# Editing a nanobody against a PqqD family chaperone

The target was a lasso peptide biosynthesis PqqD family chaperone from *Metabacillus fastidiosus*.

Target sequence: MEQILELPLNTQIVRSEGFVASDMDGEKVMMSIANGKYYNLGETGGVIWDFLQSPVSINQIVTKLMSEYDVEERVCREEVLSFLVLLYKEGLVKTNQKEDR

Starting nanobody, numbered sequentially: QVQLVETGGGLVQPGGSLKLSCAASGSISSILGRGWYRQAPGKQRELVATMYPLDAIVSEDSVKGRFTISRDNAKNTVYLQMNSLKPEDTAVYYCNAEPLYIEGEDYWGQGTQVTVSS

The predicted pose of the binder on its target:
């Protein structure tokens, strides 16, 4: 069985430097000249992106989203985790559990 | 195993439109993103657009504003609406499914030819 990338619920995650995002009609967008890619994080992804200005854990993100949206915890956790895996694979976020000393 | 089948390619004039479809079958689990890549003759395969959780979209800069990715979860199908087509969009377009695992292998369709010429 292949292991899925696991971000432990206590792992702190923060935005990588060097990315500039803009709001376009309630959606967070950004362009990476170095990668030649355009990112539309959507509305909810944009809210998560704003949380990531400072180190936050997956649990903290889920708690915040559930206080603002009517969503089931299991679904919220699954979507947030998968979204953060995307950001991690793209280099848009980094983990700092032991690295940001 | 996942099987991906593309349809909707063809010959079109510059400025025209096409809509590609990618139906998936088989066991689809642990998939992070689904989208489209393309490969022109003599060039490397490049990203066109991929849809991710929370409706996040990553796309190649040159197709921004012209191509729109969407999905129909009931049909397990992803679409690429291509507008304002240019000759440089000519390529084989491949449907792609990106695994959740960082080291997992992507899934690919067989490809569909899109040709833009006068």
């Amino acid at each position: 069985m292949e292991q899925i990338l696991e971000l432990p619920l206590n792992t702190q995650i923060v935005r990588s430097e060097g990315f500039v995002a803009s709001d376009m009609d309630g959606e967070k967008v950004m362009m990476s000249i170095a990668n030649g890619k355009y990112y539309n994080l959507g509305e909810t992804g944009g809210v998560i992106w704003d949380f990531l200005q400072s180190p936050v854990s997956i649990n903290q993100i889920v708690t915040k989203l559930m206080s603002e949206y009517d969503v089931e915890e299991r679904v919220c956790r699954e979507e947030v985790l998968s979204f953060l895996v995307l950001l991690y694979k793209e280099g848009l976020v980094k983990t700092n559990q032991k690295e940001d000393r | 195993q996942v099987q991906l089948v593309e349809t909707g390619g063809g010959l079109v004039q510059p400025g025209g439109s096409l809509k590609l479809s990618c139906a998936a079958s088989g066991s689809i689990s642990s998939i992070l993103g689904r989208g489209w890549y393309r490969q022109a003759p003599g060039k490397q395969r490049e990203l066109v657009a991929t849809m991710y959780p929370l409706d996040a979209i990553v796309s190649e800069d040159s197709v921004k504003g012209r191509f729109t990715i969407s999905r129909d979860n009931a049909k397990n199908t992803v679409y690429l609406q291509m507008n304002s087509l240019k000759p440089e969009d000519t390529a084989v377009y491949y449907c792609n499914a990106e695994p959740l695992y960082i080291e997992g292998e992507d899934y690919w369709g067989q490809g569909t030819q899109v040709t833009v010429s006068s």

All structures and effects come from a model's prediction of the interface, not from measurement.

## 1. S59T, E98Q, L100D, Y101K

Together, S59T in CDR2 and E98Q, L100D and Y101K in CDR3 reduced predicted binding. T59 kept the backbone hydrogen bond to target Y38. However, neutral Q98 lost the salt bridge to target K89, D100 no longer packed on target V85, and K101 left target E2, Q3 and I4. Any of these losses could have mattered, and the starting design remained the current lead.

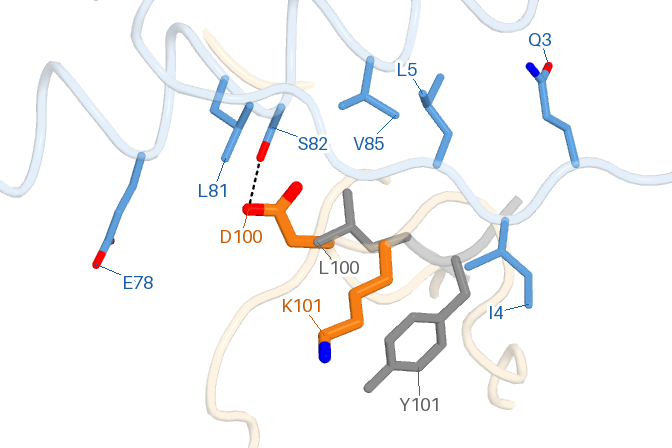
Y101K and L100D near target Q3, I4 and V85, with old side chains gray, new ones orange and target residues blue. The close-ups each come from a single predicted structure, whose polar contacts are dashed; the description keeps to bonds found in a majority of the models.

## 2. I57L

The CDR2 edit I57L was predicted to be severely damaging. I57 had formed a backbone hydrogen bond with target N40, but the mutant could not be placed reliably. Isoleucine branches at its beta carbon and favors extended strands, so leucine may have supported this pairing less well.

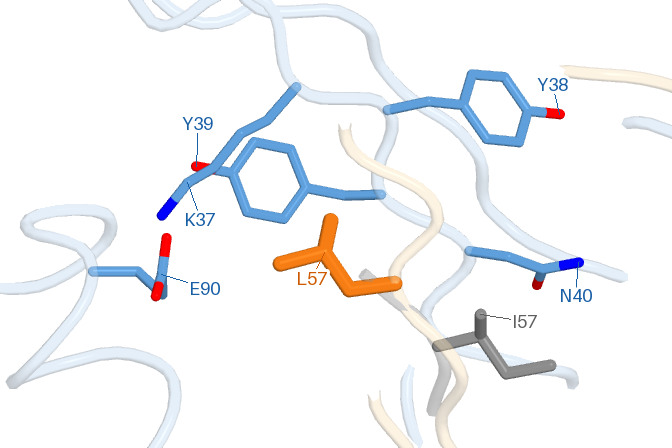
I57L laid onto the earlier pose, beside target Y38, Y39 and N40.

## 3. L32M, D55G, I57T, P99N

Predicted binding was reduced by L32M, D55G, I57T and P99N. In CDR1, M32 reached target V85 as well as S82. T57 preserved the backbone bond to target N40, while positions 55 and 99 stayed peripheral. These contacts did not explain the decline.

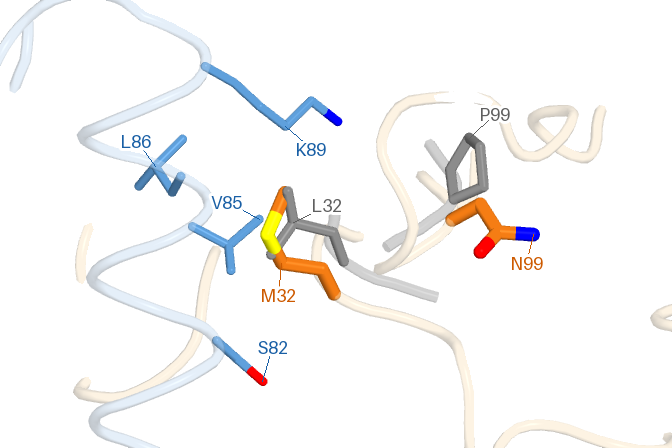
L32M and P99N with target S82, V85 and K89.

## 4. D55T, I57L, P99G, Y101M

Combining D55T, I57L, P99G and Y101M greatly reduced predicted binding. No dependable pose emerged to show what became of the contacts with target N40 and the target's N-terminus. I57L had been damaging alone and may have been sufficient here.

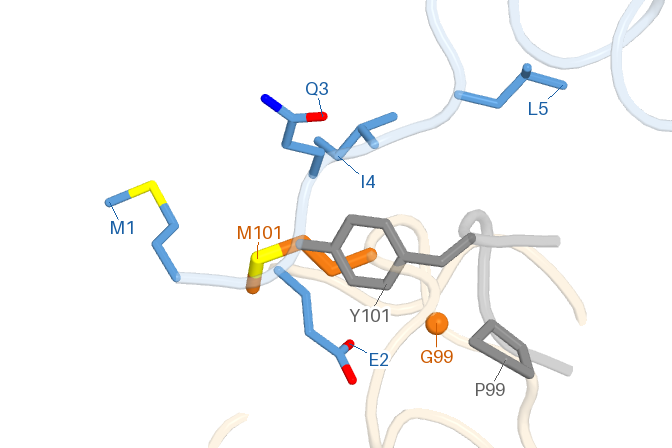
Y101M and P99G laid onto the earlier pose, near target E2, Q3 and I4.

## 5. P53S

P53S, in CDR2, was predicted to be advantageous. Proline had rested against target S82, whereas serine hydrogen-bonded to the backbone of target E79 in the same helix. A small hydrogen-bond donor probably suited this spot, though removing the proline ring may also have relaxed the loop. This mutant became the current lead.

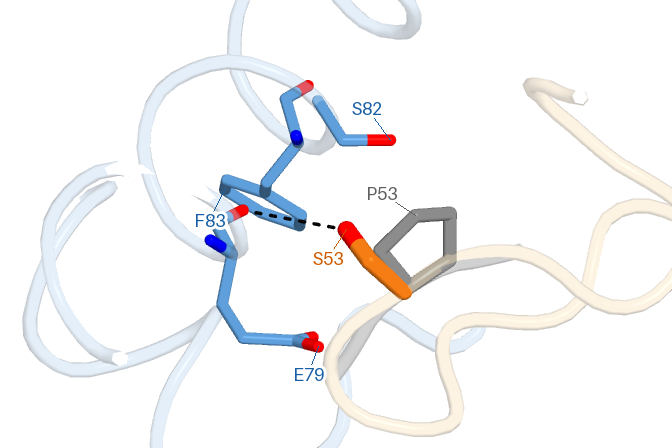
P53S beside target E79, S82 and F83.

## 6. L32T, Y52H, V58M, I102L

The mutant carrying L32T, Y52H, V58M and I102L showed reduced predicted binding. T32 exchanged packing on target S82, V85 and K89 for a hydrogen bond to S82. H52 still met target L86, but M58 contacted target E90 in place of L86. Although L102 reached target V85 and K89, the lost nonpolar packing may have counted for more.

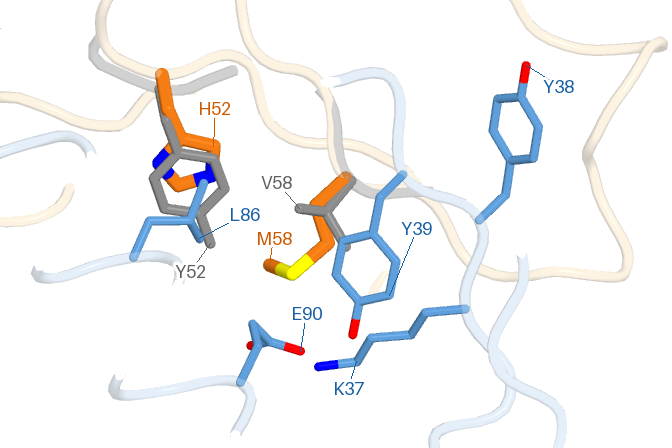
V58M and Y52H with target K37, Y39, L86 and E90.

## 7. Y101L

The CDR3 edit Y101L was predicted to be tolerated. Leucine lay against target I4 as tyrosine had, suggesting that this contact needed no aromatic ring. Binder V58 lost its contact with target L86, at no evident net cost. The edit was not carried forward.

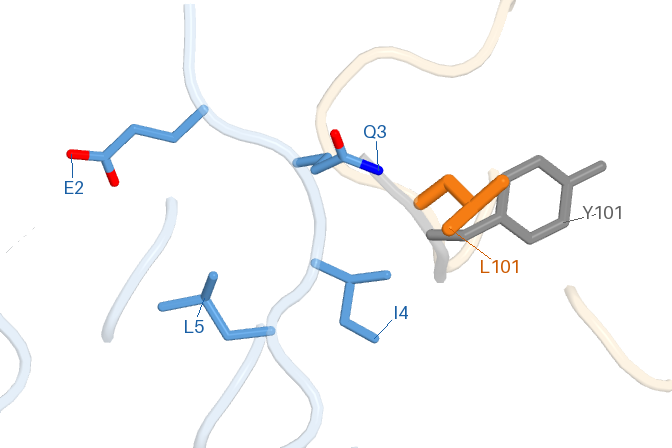
Y101L near target Q3, I4 and L5.

## 8. D55G

On its own, D55G in CDR2 reduced predicted binding. Both residues only grazed target N40, although binder D61, in the framework, lost its packing on target M31. Glycine may have loosened the loop, but the local contacts offered no clear cause.

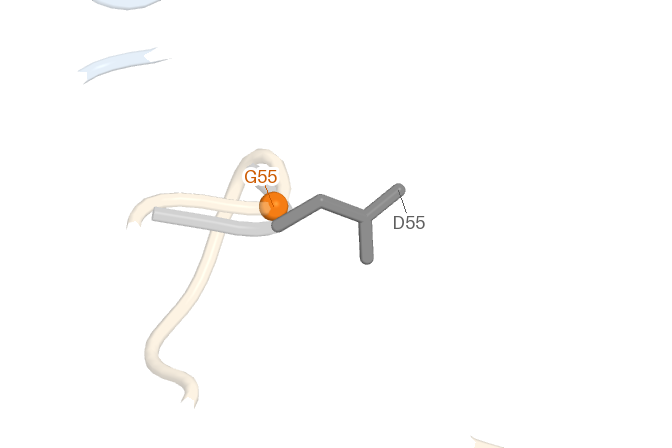
D55G, with no target residue close enough to be drawn.

## 9. Y52N, P99A, L100H, E103Q

Y52N, P99A, L100H and E103Q were together predicted to be highly damaging. In the current lead, Y52 covered target L86 and L100 met target I4; the mutant had no trustworthy pose. More polar side chains may have suited these hydrophobic partners poorly, but no edit was isolated.

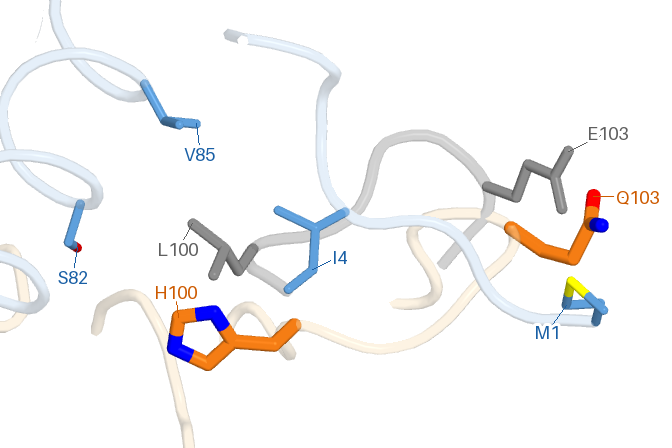
L100H and E103Q laid onto the earlier pose, near target M1, I4 and V85.

## 10. L32F, V58F, S59W, I102W

The aromatic edits L32F, V58F, S59W and I102W reduced predicted binding. The rings found new partners, including target F83 for F32, L41 for F58 and L81 for W102. Yet the pose shifted, separating binder A56 from target F83 and breaking the salt bridge from binder E98 to target K89. The added bulk apparently displaced more useful contacts.

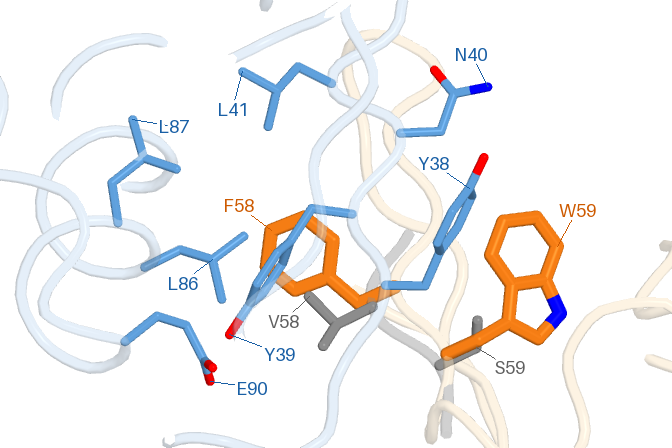
V58F and S59W with target Y38, Y39, N40, L41 and L86.

## 11. L32V, L54F, I57L, L100F

L32V, L54F, I57L and L100F were predicted to be damaging as a set. The nanobody docked differently: F100 took over the backbone pairing with target N40, leaving L57 without a stable contact, and F54 reached target I48, L65 and Y69. Extensive hydrophobic packing in this new arrangement seemingly did not compensate for losing the original one.

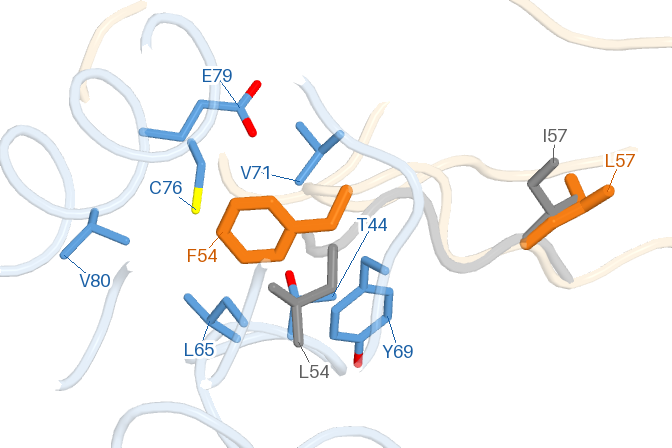
L54F and I57L, with the old binder laid onto the new pose, near target T44, L65, Y69 and E79.

## 12. L32A

Shortening a CDR1 side chain with L32A reduced predicted binding. Leucine had spanned target S82, V85 and K89 along one helix face, while alanine reached only V85. It was probably too short to cover that surface.

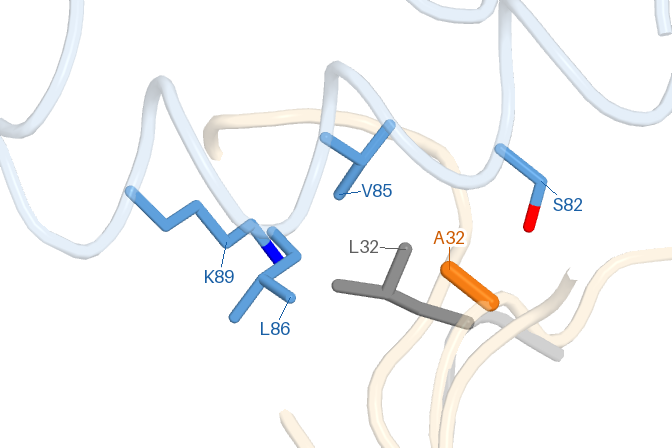
L32A facing target S82, V85 and K89.

## 13. L32M, G33N, D55G, I57T

Predicted binding was improved by L32M, G33N, D55G and I57T, and this mutant became the current lead. M32 lay on target S82 and V85, T57 kept the backbone bond to target N40, and neither N33 nor G55 made a lasting contact. Elsewhere, binder S30 gained a hydrogen bond to target E78, while binder L100 and Y52 gained packing on target E78 and S82, respectively.

The benefit may have come from repositioned loops. Mutant 3 shared three of these edits, but also carried P99N and lacked G33N and P53S, so no single edit could be credited.

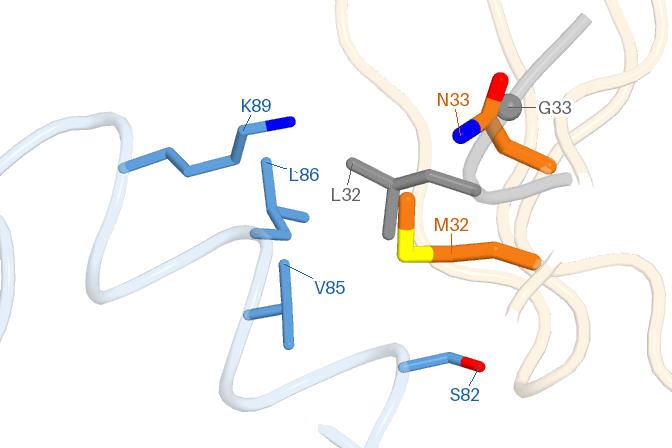
L32M and G33N with target S82, V85, L86 and K89.

## 14. Y101L

Repeated on the new current lead, Y101L was predicted to be severely damaging. Y101 now rested on target E78 rather than I4, and its replacement left no reliable pose. This changed environment may explain why an edit tolerated in mutant 7 became costly.

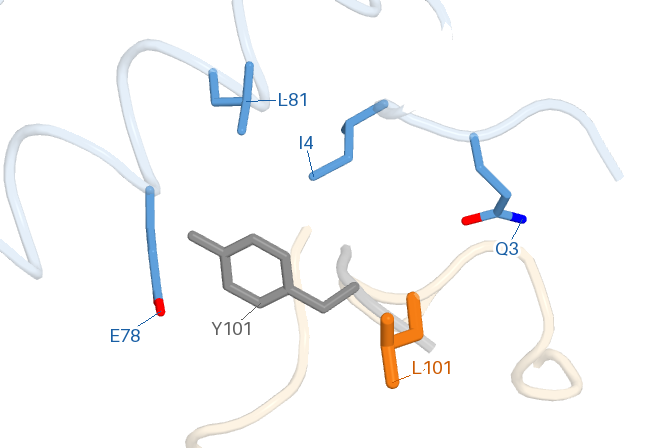
Y101L laid onto the earlier pose, near target I4, E78 and L81.

## 15. P99A, Y101V, I102Q, D106S

The CDR3 edits P99A, Y101V, I102Q and D106S left predicted binding essentially unchanged and were not kept. V101 only brushed target I4 and E6, and binder S30 lost its bond to target E78, but Q102 settled against target E6. That contact may have compensated; tyrosine at 101 was evidently dispensable in some contexts.

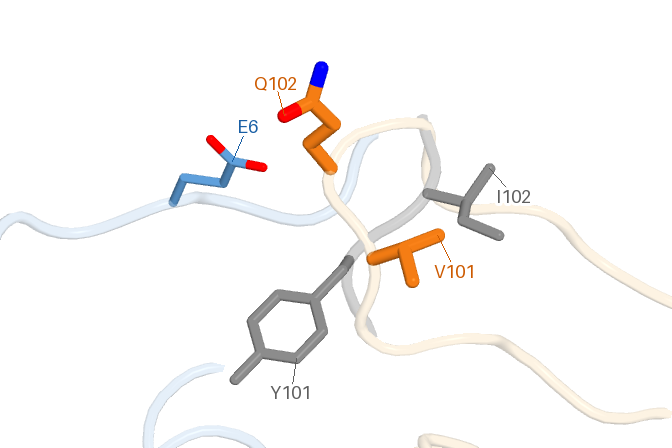
I102Q and Y101V near target E6, with the old binder laid onto the new pose.

## 16. E98D

E98D, in CDR3, sharply reduced predicted binding. E98 had formed a salt bridge with target K89, and the mutant could not be positioned with confidence. Aspartate keeps the charge but is one methylene shorter, suggesting that reach mattered.

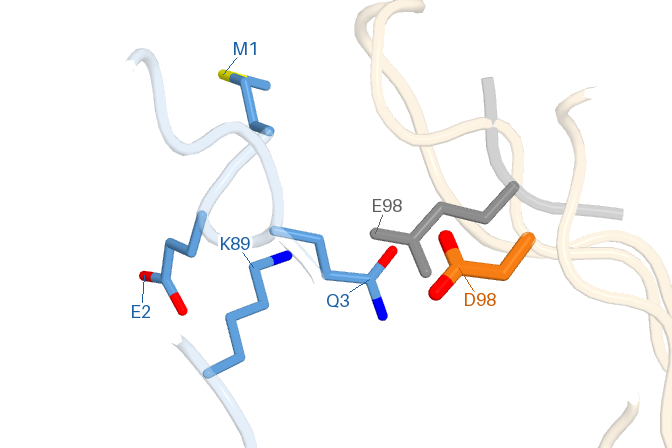
E98D with target M1, E2, Q3 and K89.

## The final design and what the target favors

The best design was mutant 13, carrying L32M, G33N, P53S, D55G and I57T. Its predicted binding was greatly improved over the start, with moderate confidence in the modelled interface.

Final sequence: QVQLVETGGGLVQPGGSLKLSCAASGSISSIMNRGWYRQAPGKQRELVATMYSLGATVSEDSVKGRFTISRDNAKNTVYLQMNSLKPEDTAVYYCNAEPLYIEGEDYWGQGTQVTVSS

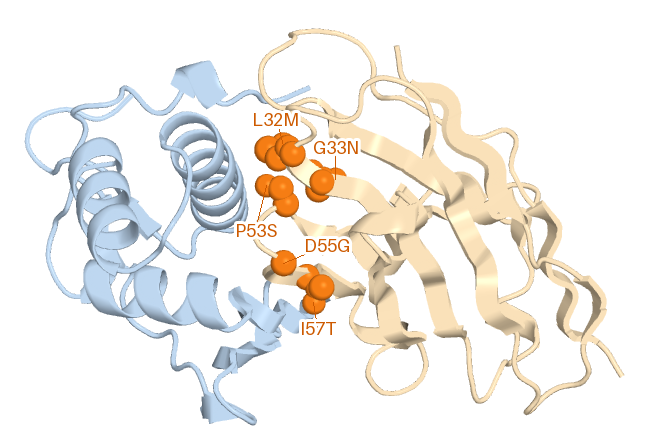
The final complex, with the target pale blue, the binder pale orange and side chains that differ from the start as orange spheres.

The predictions favor a binder that pairs its backbone at 57, 59 and 61 with target N40, Y38 and G36. Beta-branched isoleucine or threonine at 57 preserved that pairing. Nearby, nonpolar L54, A56 and V58 and aromatic Y52 covered the target patch formed by Y39, L41, F83 and L86, though none was edited alone.

Along the target helix from E78 to K89, the predictions favor serine at binder position 53, a long nonpolar side chain such as leucine or methionine at 32, and glutamate at 98 to reach target K89. Binder S30, L100 and Y101 gathered around target E78, although the needs of 101 depended on context.

The predictions argue against leucine at 57, shortening 32 or 98, and adding several bulky aromatics at once. More tentatively, they disfavor swapping the packing residues at 52 and 100 for polar ones.